Q: The target is a TonB C-terminal domain-containing protein from unclassified Bacteroidota, or possibly one domain of it: MSMKKLFLIFLLLSSIPVNADKKPLIEDYDEVVATAKTAIQKSIEAPEGELYLFVQENKISGRFEFELTIHEKGLVATVFVKSNEGGSIQSQNKLKDFVKNIKFDFKMPKGKSYKFSYLFNFS

The starting binder is an antibody Fv: VH: QVQLQQPGAELVKPGASVKLSCKASGYTFTDYKMHWVKQRPGRGLEWIGRIRPKNGNTAYNEKFKSKATLQVDKPSSTAYMQLSSLTSEDSAVYYCARSLSKKYTSMAYWGQGTTLTVSS VL: QAVVTQESALTTSPGETVTLTCRSSTGAVTNGHSVNWVQEKPDHLFTGLIGGMSKRVPGVPARFSGSLIGDKAALTITGGQTEDEAIYFCALLLALVRVFGGGTKLTVL

Modelled complex:
């Protein structure tokens, strides 16, 4: 797979304007968290997941627990590193930057933000 | 004090439709989600879907999207599930269940169930 | 597609601690998963026990607790009683869809 193709696909997906009027509204905390976790899980799946490809390209290894805060437009507002087992600081920072730029395909009620933890296992 | 009242039994013919009711009391009806669950002997439980009474928003198990329609009547604090094109596969006990809290949609309070018999 | 798996049957005695588990075919259950535990007693009597993962439904005895053990959700009954003989279902919230396990029949002898 070409490096230019992977880079272009990543930039297009991360910058493709999703029509916000078509994003489903998810209002309940547990449904938001479940939907976000499902999206992250899909992005980790080989061979086409965006995070899978990012991890392979950047040789990220380690077990990382991050706490994410999601804001009303489905954007990640903050990423807090709760733990890092066996990962380099470079791996941690690259992964943190990737996660900070995730754009979820849903919206939440105005003024709401929700926190949850996710364990990234790239052993 | 949360109570979900369901009729004990319904008898219907194949090919017909039925509208099962779940009358809620003891809480503010529009503040909590209502789930519907199917139980057949030896087949465990199947989640059908849930409805938000405040705005009518629904989520369904894909298996039931063409079978079930969830509705509410806010003035009577009553949730309904309509089942269409009934077959013997639809014979089961059907429960309504209210969410735990405004934040968590877990099924906390359950009705006694309606036994639906689809008989030719 | 997702399958939720529980022990089919467990036996315990009054006063003992027993733990029921709930596993997803789609991956590890982790902190923050919404896990619902429900008790079924004879004549189709359903009672919600736990929601969210560990949040006890009001009125449920303190001996019932929900937790994560390894990659599975768990319901622990600390100091089980004869009236705890029942079938216990877990349900996982996967995106907007709930998936029930097959249920665990708990016998208290």
């Amino acid at each position: 797979m070409s490096m230019k193709k992977l880079f272009l696909i990543f930039l297009l997906l991360s910058s493709i304007p999703v029509n916000a009027d078509k994003k489903p509204l998810i209002e309940d905390y547990d449904e938001v968290v479940a939907t976000a976790k499902t999206a992250i899980q899909k992005s980790i799946e080989a061979p086409e997941g965006e995070l899978y490809l990012f991890v392979q390209e950047n040789k990220i290894s380690g077990r990382f627990e991050f706490e994410l805060t999601i804001h009303e437009k489905g954007l990640v507002a903050t990423v807090f590193v709760k733990s890092n087992e066996g990962g380099s600081i470079q791996s941690q920072n690259k992964l943190k930057d990737f996660v900070k730029n995730i754009k979820f395909d849903f919206k939440m009620p105005k003024g709401k933000s929700y926190k949850f933890s996710y364990l990234f296992n790239f052993s | 004090q949360v109570q979900l009242q369901q009729p004990g039994a319904e008898l219907v013919k194949p090919g017909a439709s039925v509208k099962l009711s779940c009358k809620a009391s003891g809480y503010t009806f529009t503040d909590y989600k209502m789930h519907w669950v199917k139980q057949r002997p030896g087949r465990g439980l199947e989640w059908i879907g849930r409805i938000r009474p405040k705005n009518g928003n629904t989520a369904y198990n894909e298996k039931f999207k063409s079978k079930a329609t969830l509705q509410v009547d806010k003035p009577s604090s009553t949730a309904y599930m309509q089942l269409s094109s009934l077959t013997s596969e639809d014979s089961a006990v059907y429960y309504c269940a209210r969410s735990l809290s405004k934040k968590y949609t877990s099924m906390a309070y359950w009705g006694q169930g309606t036994t639906l018999t689809v008989s030719s | 597609q997702a399958v939720v798996t529980q022990e089919s049957a467990l036996t315990t005695s009054p006063g003992e601690t027993v733990t029921l588990t709930c596993r997803s075919s789609t991956g590890a259950v982790t902190n923050g998963h919404s896990v619902n535990w429900v008790q079924e007693k004879p004549d189709h009597l359903f009672t919600g026990l736990i929601g969210g993962m560990s949040k006890r439904v009001p009125g449920v005895p303190a001996r019932f607790s929900g937790s994560l053990i390894g990659d599975k959700a768990a319901l622990t009954i600390t100091g089980g009683q004869t009236e705890d003989e029942a079938i216990y279902f877990c349900a996982l919230l996967l995106a907007l869809v709930r998936v029930f396990g097959g249920g665990t029949k708990l016998t208290v002898l």

Where is the site?

A: It covers the target's loop from Leu25 to Asp28 and the helix from Tyr29 to Thr38, an acidic stretch with Lys37 near its end. Binder residues are marked HC (heavy chain) or LC (light chain) and numbered sequentially along each chain; unmarked residues are the target's. All structures and binding changes here are predicted, not measured. The best design so far serves as the reference.

Q: Does HC Lys33Asn/Thr105Lys improve affinity over the starting design?

A: No, predicted affinity is far poorer. In the reference, HC Lys33 forms a salt bridge with Asp28, while HC Thr105 sits against Asp28, Asp30 and Glu31 and hydrogen-bonds to Asp30. The variant has no reliable pose. Lysine may be too long for threonine's place, despite its suitable charge.

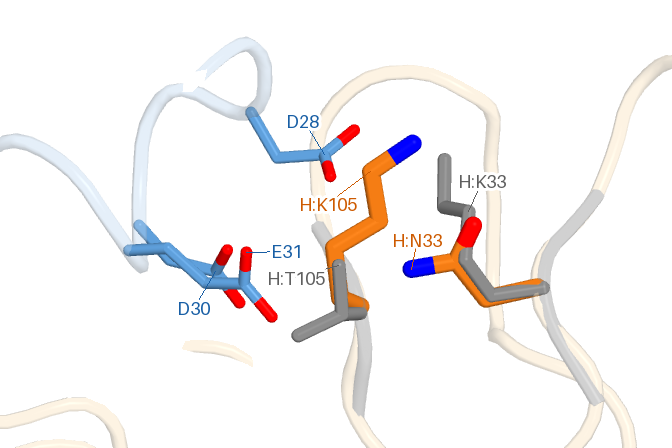
HC Lys33Asn/Thr105Lys on the earlier pose near Asp28, Asp30 and Glu31, with old side chains gray, new ones orange and target residues blue. These views use one predicted model apiece and draw its polar contacts as dashes; the text counts only contacts that most of the models share.

Q: Does HC Tyr104Asp/Ser106Tyr bind more tightly?

A: No, modelled binding is weaker. Both original residues graze Asp30, and HC Tyr104 also brushes Tyr29. The variant's placement is uncertain, but aspartate could be repelled by Asp30, and the new tyrosine could crowd it.

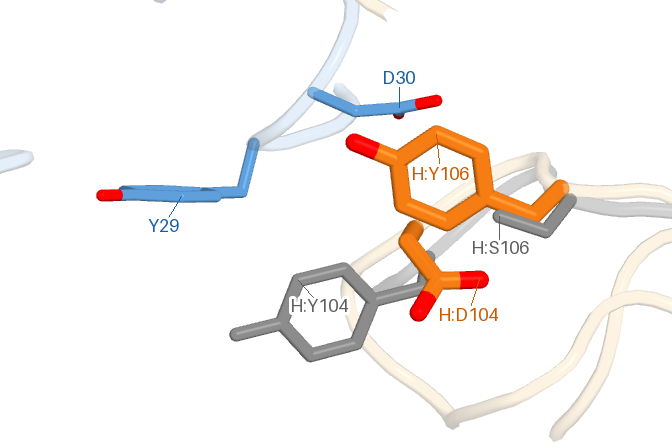
HC Tyr104Asp/Ser106Tyr near Tyr29 and Asp30.

Q: Is LC Ser34Asn/Leu93Arg an upgrade?

A: No, a large predicted downgrade. LC Leu93 rests on Asp30, Glu31 and Ala34, with LC Ser34 just reaching Asp30. No dependable pose emerges; perhaps arginine cannot fit where leucine does.

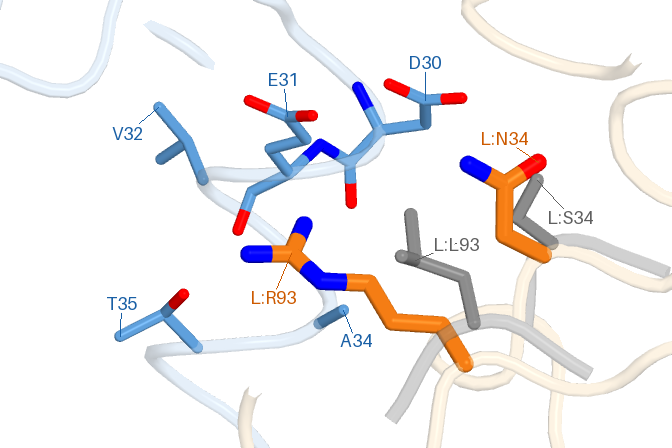
LC Ser34Asn/Leu93Arg on the earlier pose, near Asp30, Glu31 and Ala34.

Q: Does HC Tyr104Phe/LC Asn31Asp give better affinity?

A: Yes, computed affinity is better, making this the reference. Without its hydroxyl, the HC 104 ring settles against Tyr29 and Asp30. LC 31 trades a backbone hydrogen bond with Lys37 for a salt bridge. HC Asn57 also gains a hydrogen bond to Leu25's backbone, and LC Ser34 packs against Asp30. Either replacement could be responsible.

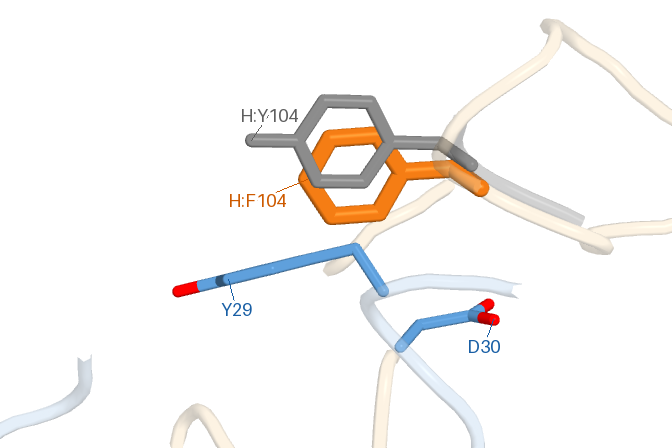
HC Tyr104Phe beside Tyr29 and Asp30.

Q: Does HC Asn57Glu/LC Asp31Asn tighten binding?

A: No, binding is predicted to weaken. HC 57 loses its hydrogen bonds to Leu25 and Glu27, plausibly because glutamate repels the acidic loop, and HC Asn55 also releases Glu27. The Lys37 salt bridge reverts to a backbone hydrogen bond, although LC Thr30 adds a hydrogen bond there.

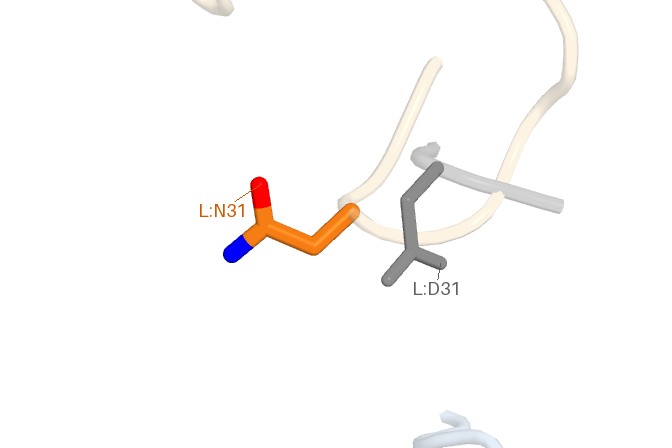
LC Asp31Asn, with the old binder laid onto the new pose.

Q: Is LC Asp31His/Gly32Lys an upgrade?

A: No, a steep downgrade in the prediction. Histidine removes the charge paired with Lys37, while lysine adds bulk and positive charge where glycine skims Val33, Ala34 and Lys37. These explanations are tentative, since the pose is unresolved.

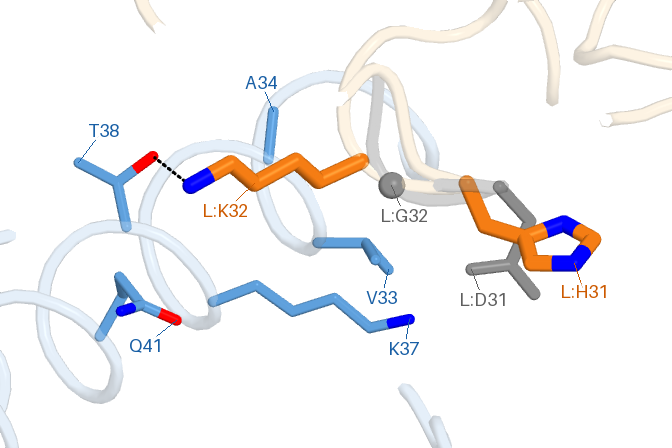
LC Asp31His/Gly32Lys near Val33, Ala34 and Lys37.

Q: Does LC Ser54Asn/Leu94Tyr improve affinity?

A: Yes, predicted affinity improves, and both replacements carry forward. Neither original residue steadily contacts the target, and afterward only LC Tyr94 grazes Thr38. The contacts do not explain the gain.

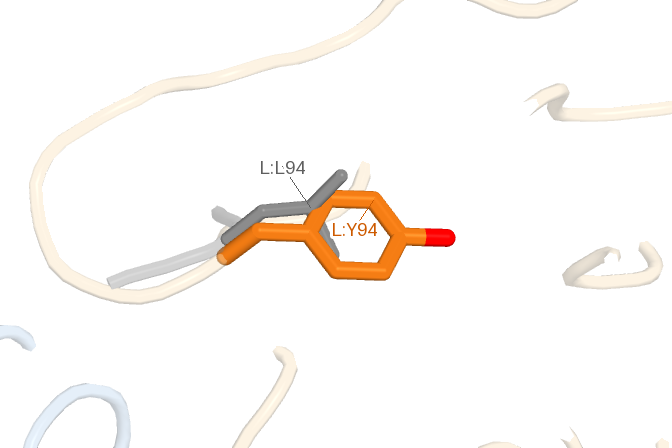
Close-up of LC Leu94Tyr.

Q: Does HC Lys33Ser/Lys102Asn/Ser106Gly bind more tightly?

A: Yes, it is expected to, and becomes the reference. HC 33 gives up its salt bridge and now only brushes Asp28. HC 102 and HC 106 keep their faint contacts with Asp28 and Asp30. That bridge appears dispensable, but the source of the improvement is unclear.

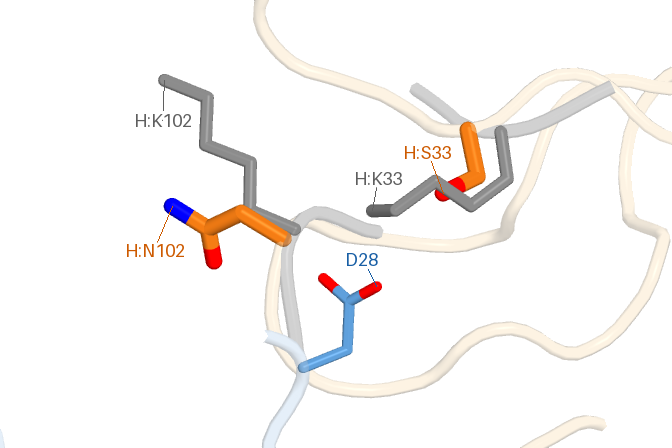
HC Lys33Ser/Lys102Asn near Asp28.

Q: Is HC Gly106Asn/LC Ala95Val an upgrade?

A: Yes, a predicted upgrade and the new reference. LC Val95 extends alanine's contact with Thr35 to Thr38, suggesting a better fit against the threonine methyl groups. HC 106 still only skims Asp30. Meanwhile, LC Arg98 switches its salt bridge from Asp30 to Glu31, and HC Thr105 stops packing against Glu31.

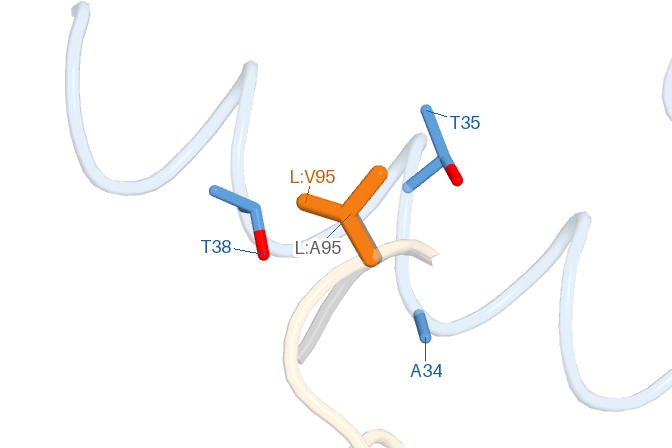
LC Ala95Val near Ala34, Thr35 and Thr38.

Q: Does HC Lys103Ala/LC Arg98Gln give better affinity?

A: No, computed affinity falls sharply. HC Lys103 lies against Tyr29, its backbone hydrogen-bonded to Asp30's, and LC Arg98 pairs with Glu31. The variant has no trustworthy pose. Losing packing and positive charge beside an acidic surface probably hurts.

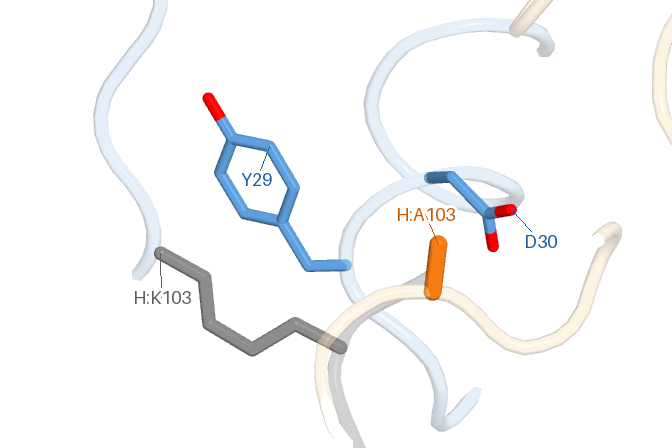
HC Lys103Ala on the earlier pose, near Tyr29 and Asp30.

Q: Does HC Thr105Ile/LC Gly32Ala/Leu93Trp tighten binding?

A: No, modelled binding is much weaker. Isoleucine lacks the hydroxyl that threonine offers Asp30, and both LC replacements add bulk against the helix near Ala34. With no clear pose, any of them could be responsible.

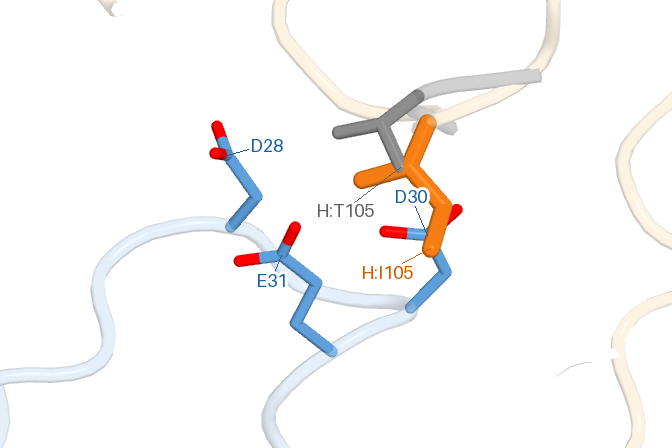
HC Thr105Ile on the earlier pose, near Asp28, Asp30 and Glu31.

Q: Is LC Asp31Tyr/Gly32Thr an upgrade?

A: No, a large computed downgrade. LC Thr32 packs against Ala34 and Lys37, which glycine only skims, but LC Tyr31 makes no lasting contact, and LC Ser34 loses its packing on Asp30. The added packing apparently cannot make up for the missing Lys37 salt bridge.

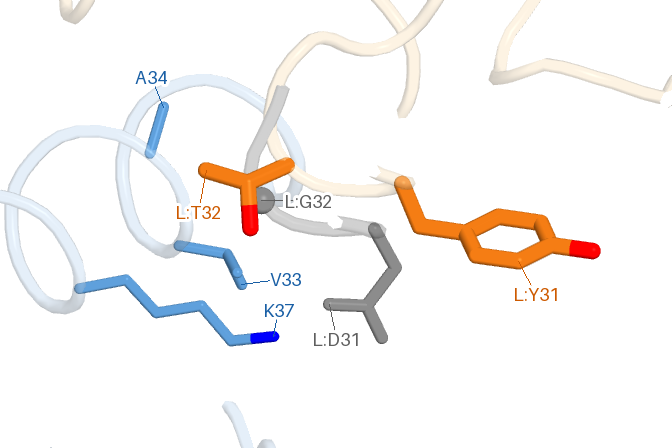
LC Asp31Tyr/Gly32Thr near Val33, Ala34 and Lys37.

Q: Does LC Gly32Tyr/Leu96His improve affinity?

A: No, predicted affinity is poorer. LC Tyr32 covers Val33, Ala34, Lys37 and Thr38, but LC His96 surrenders leucine's packing against Ile26 and Glu31. LC Ser34 also loses its hold on Asp30, and LC Leu93 its packing on Glu31. The ring may displace its neighbors, or polar histidine may suit Ile26 poorly.

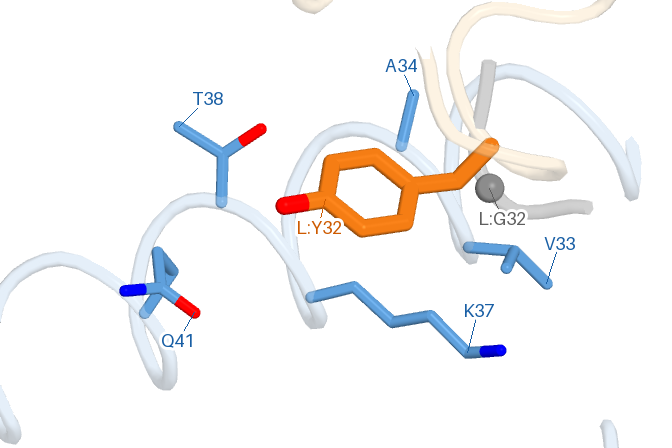
LC Gly32Tyr near Val33, Ala34, Lys37 and Thr38.

Q: Does HC Phe104Ile/LC Val95Thr bind more tightly?

A: No, weaker binding is expected. HC Ile104 loses Tyr29 and only grazes Asp30, while LC Thr95 keeps Thr35 but loses Thr38. A flat ring and a fully nonpolar branch seem to fit these spots better.

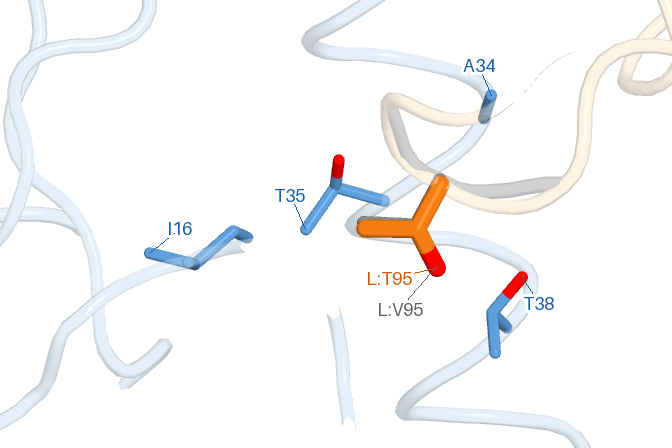
LC Val95Thr near Thr35 and Thr38, with the old binder laid onto the new pose.

Q: Is HC Arg52Lys/Thr105Glu an upgrade?

A: No, a major predicted downgrade. HC Arg52 forms salt bridges with Glu27 and Asp28, whereas lysine retains only the Asp28 bridge. HC Glu105 loses the side-chain hydrogen bond to Asp30 and brings negative charge close to Asp28 and Glu31, where repulsion is likely.

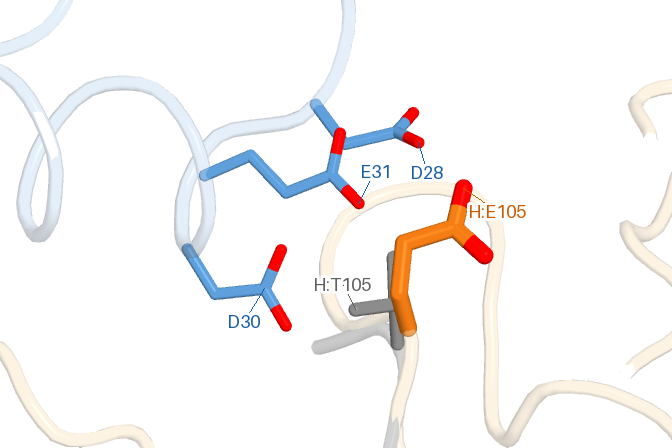
HC Thr105Glu among Asp28, Asp30 and Glu31.

Q: Does LC Thr30Tyr/Tyr94Asp give better affinity?

A: No, modelled affinity drops. LC Tyr30 packs against Lys37, which threonine only brushes, but LC Asp31 loses its salt bridge there, perhaps through crowding. HC Phe104 also slips off Tyr29. LC 94 has no steady contact before or after, leaving its role unclear.

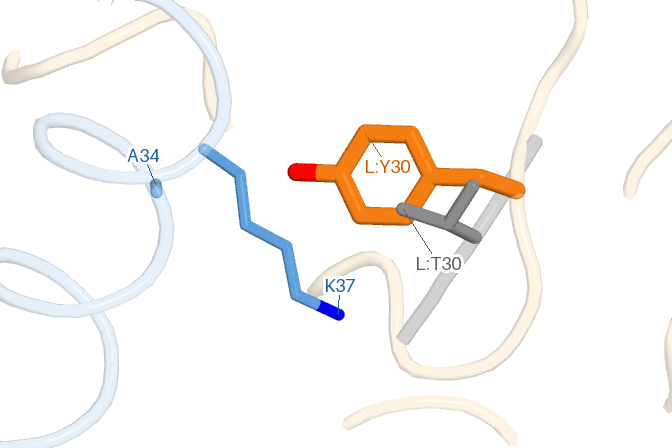
LC Thr30Tyr near Ala34 and Lys37.

Q: Does HC Arg52Phe/Asn55Met/LC Leu93Asn tighten binding?

A: No, predicted binding is far weaker. HC Phe52 and HC Met55 pack against the loop but forfeit the salt bridges to Glu27 and Asp28 and the hydrogen bond to Glu27. LC Asn93 loses leucine's helix contacts, and the Lys37 bridge disappears too. Nonpolar packing seems a poor substitute on this acidic loop.

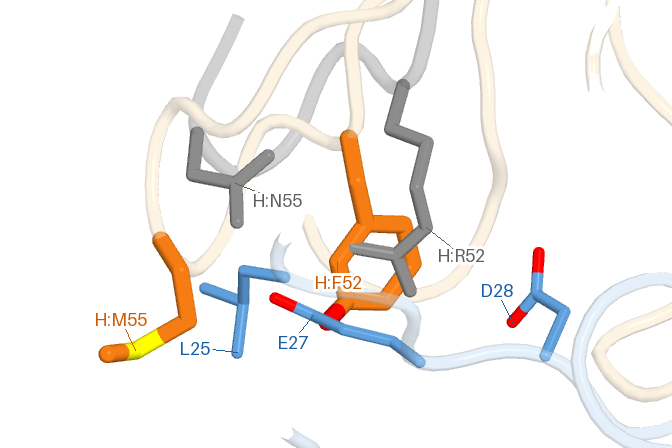
HC Arg52Phe/Asn55Met near Leu25, Glu27 and Asp28.

Q: Which design is best overall?

A: The one carrying HC Lys33Ser/Lys102Asn/Tyr104Phe/Ser106Asn and LC Asn31Asp/Ser54Asn/Leu94Tyr/Ala95Val. It is predicted to bind far better than the start, with a confidently modelled interface.

Its sequence is: VH: QVQLQQPGAELVKPGASVKLSCKASGYTFTDYSMHWVKQRPGRGLEWIGRIRPKNGNTAYNEKFKSKATLQVDKPSSTAYMQLSSLTSEDSAVYYCARSLSNKFTNMAYWGQGTTLTVSS VL: QAVVTQESALTTSPGETVTLTCRSSTGAVTDGHSVNWVQEKPDHLFTGLIGGMNKRVPGVPARFSGSLIGDKAALTITGGQTEDEAIYFCALLYVLVRVFGGGTKLTVL

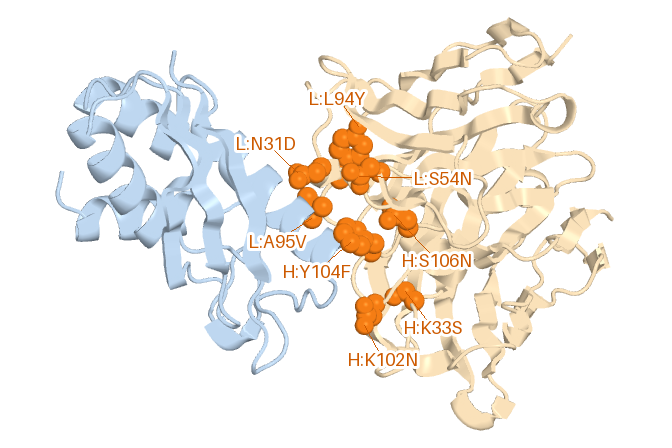
The final complex, with the target pale blue, the binder pale orange and changed side chains as orange spheres.

Q: What does this target want from a binder?

A: The predictions favor precisely placed charges: HC Arg52 facing Glu27 and Asp28, HC Arg50 and LC Arg98 facing Glu31, and LC Asp31 facing Lys37. Small polar residues supply hydrogen bonds, with HC Asn55 and HC Asn57 at the loop, and HC Thr105 and LC Ser34 at Asp30. Packing comes from HC Lys103 and aromatic HC Phe104 at Tyr29, and from aliphatic LC Leu93, LC Val95 and LC Leu96 at Ala34, the Thr35 and Thr38 pair, and Ile26, respectively.

They disfavor acidic residues facing the acidic stretch, larger residues at HC 105 or LC 32, replacing LC Leu93, and trading the Glu27 or Lys37 salt bridges for extra packing. Because the replacements always come in groups, each individual preference remains an inference.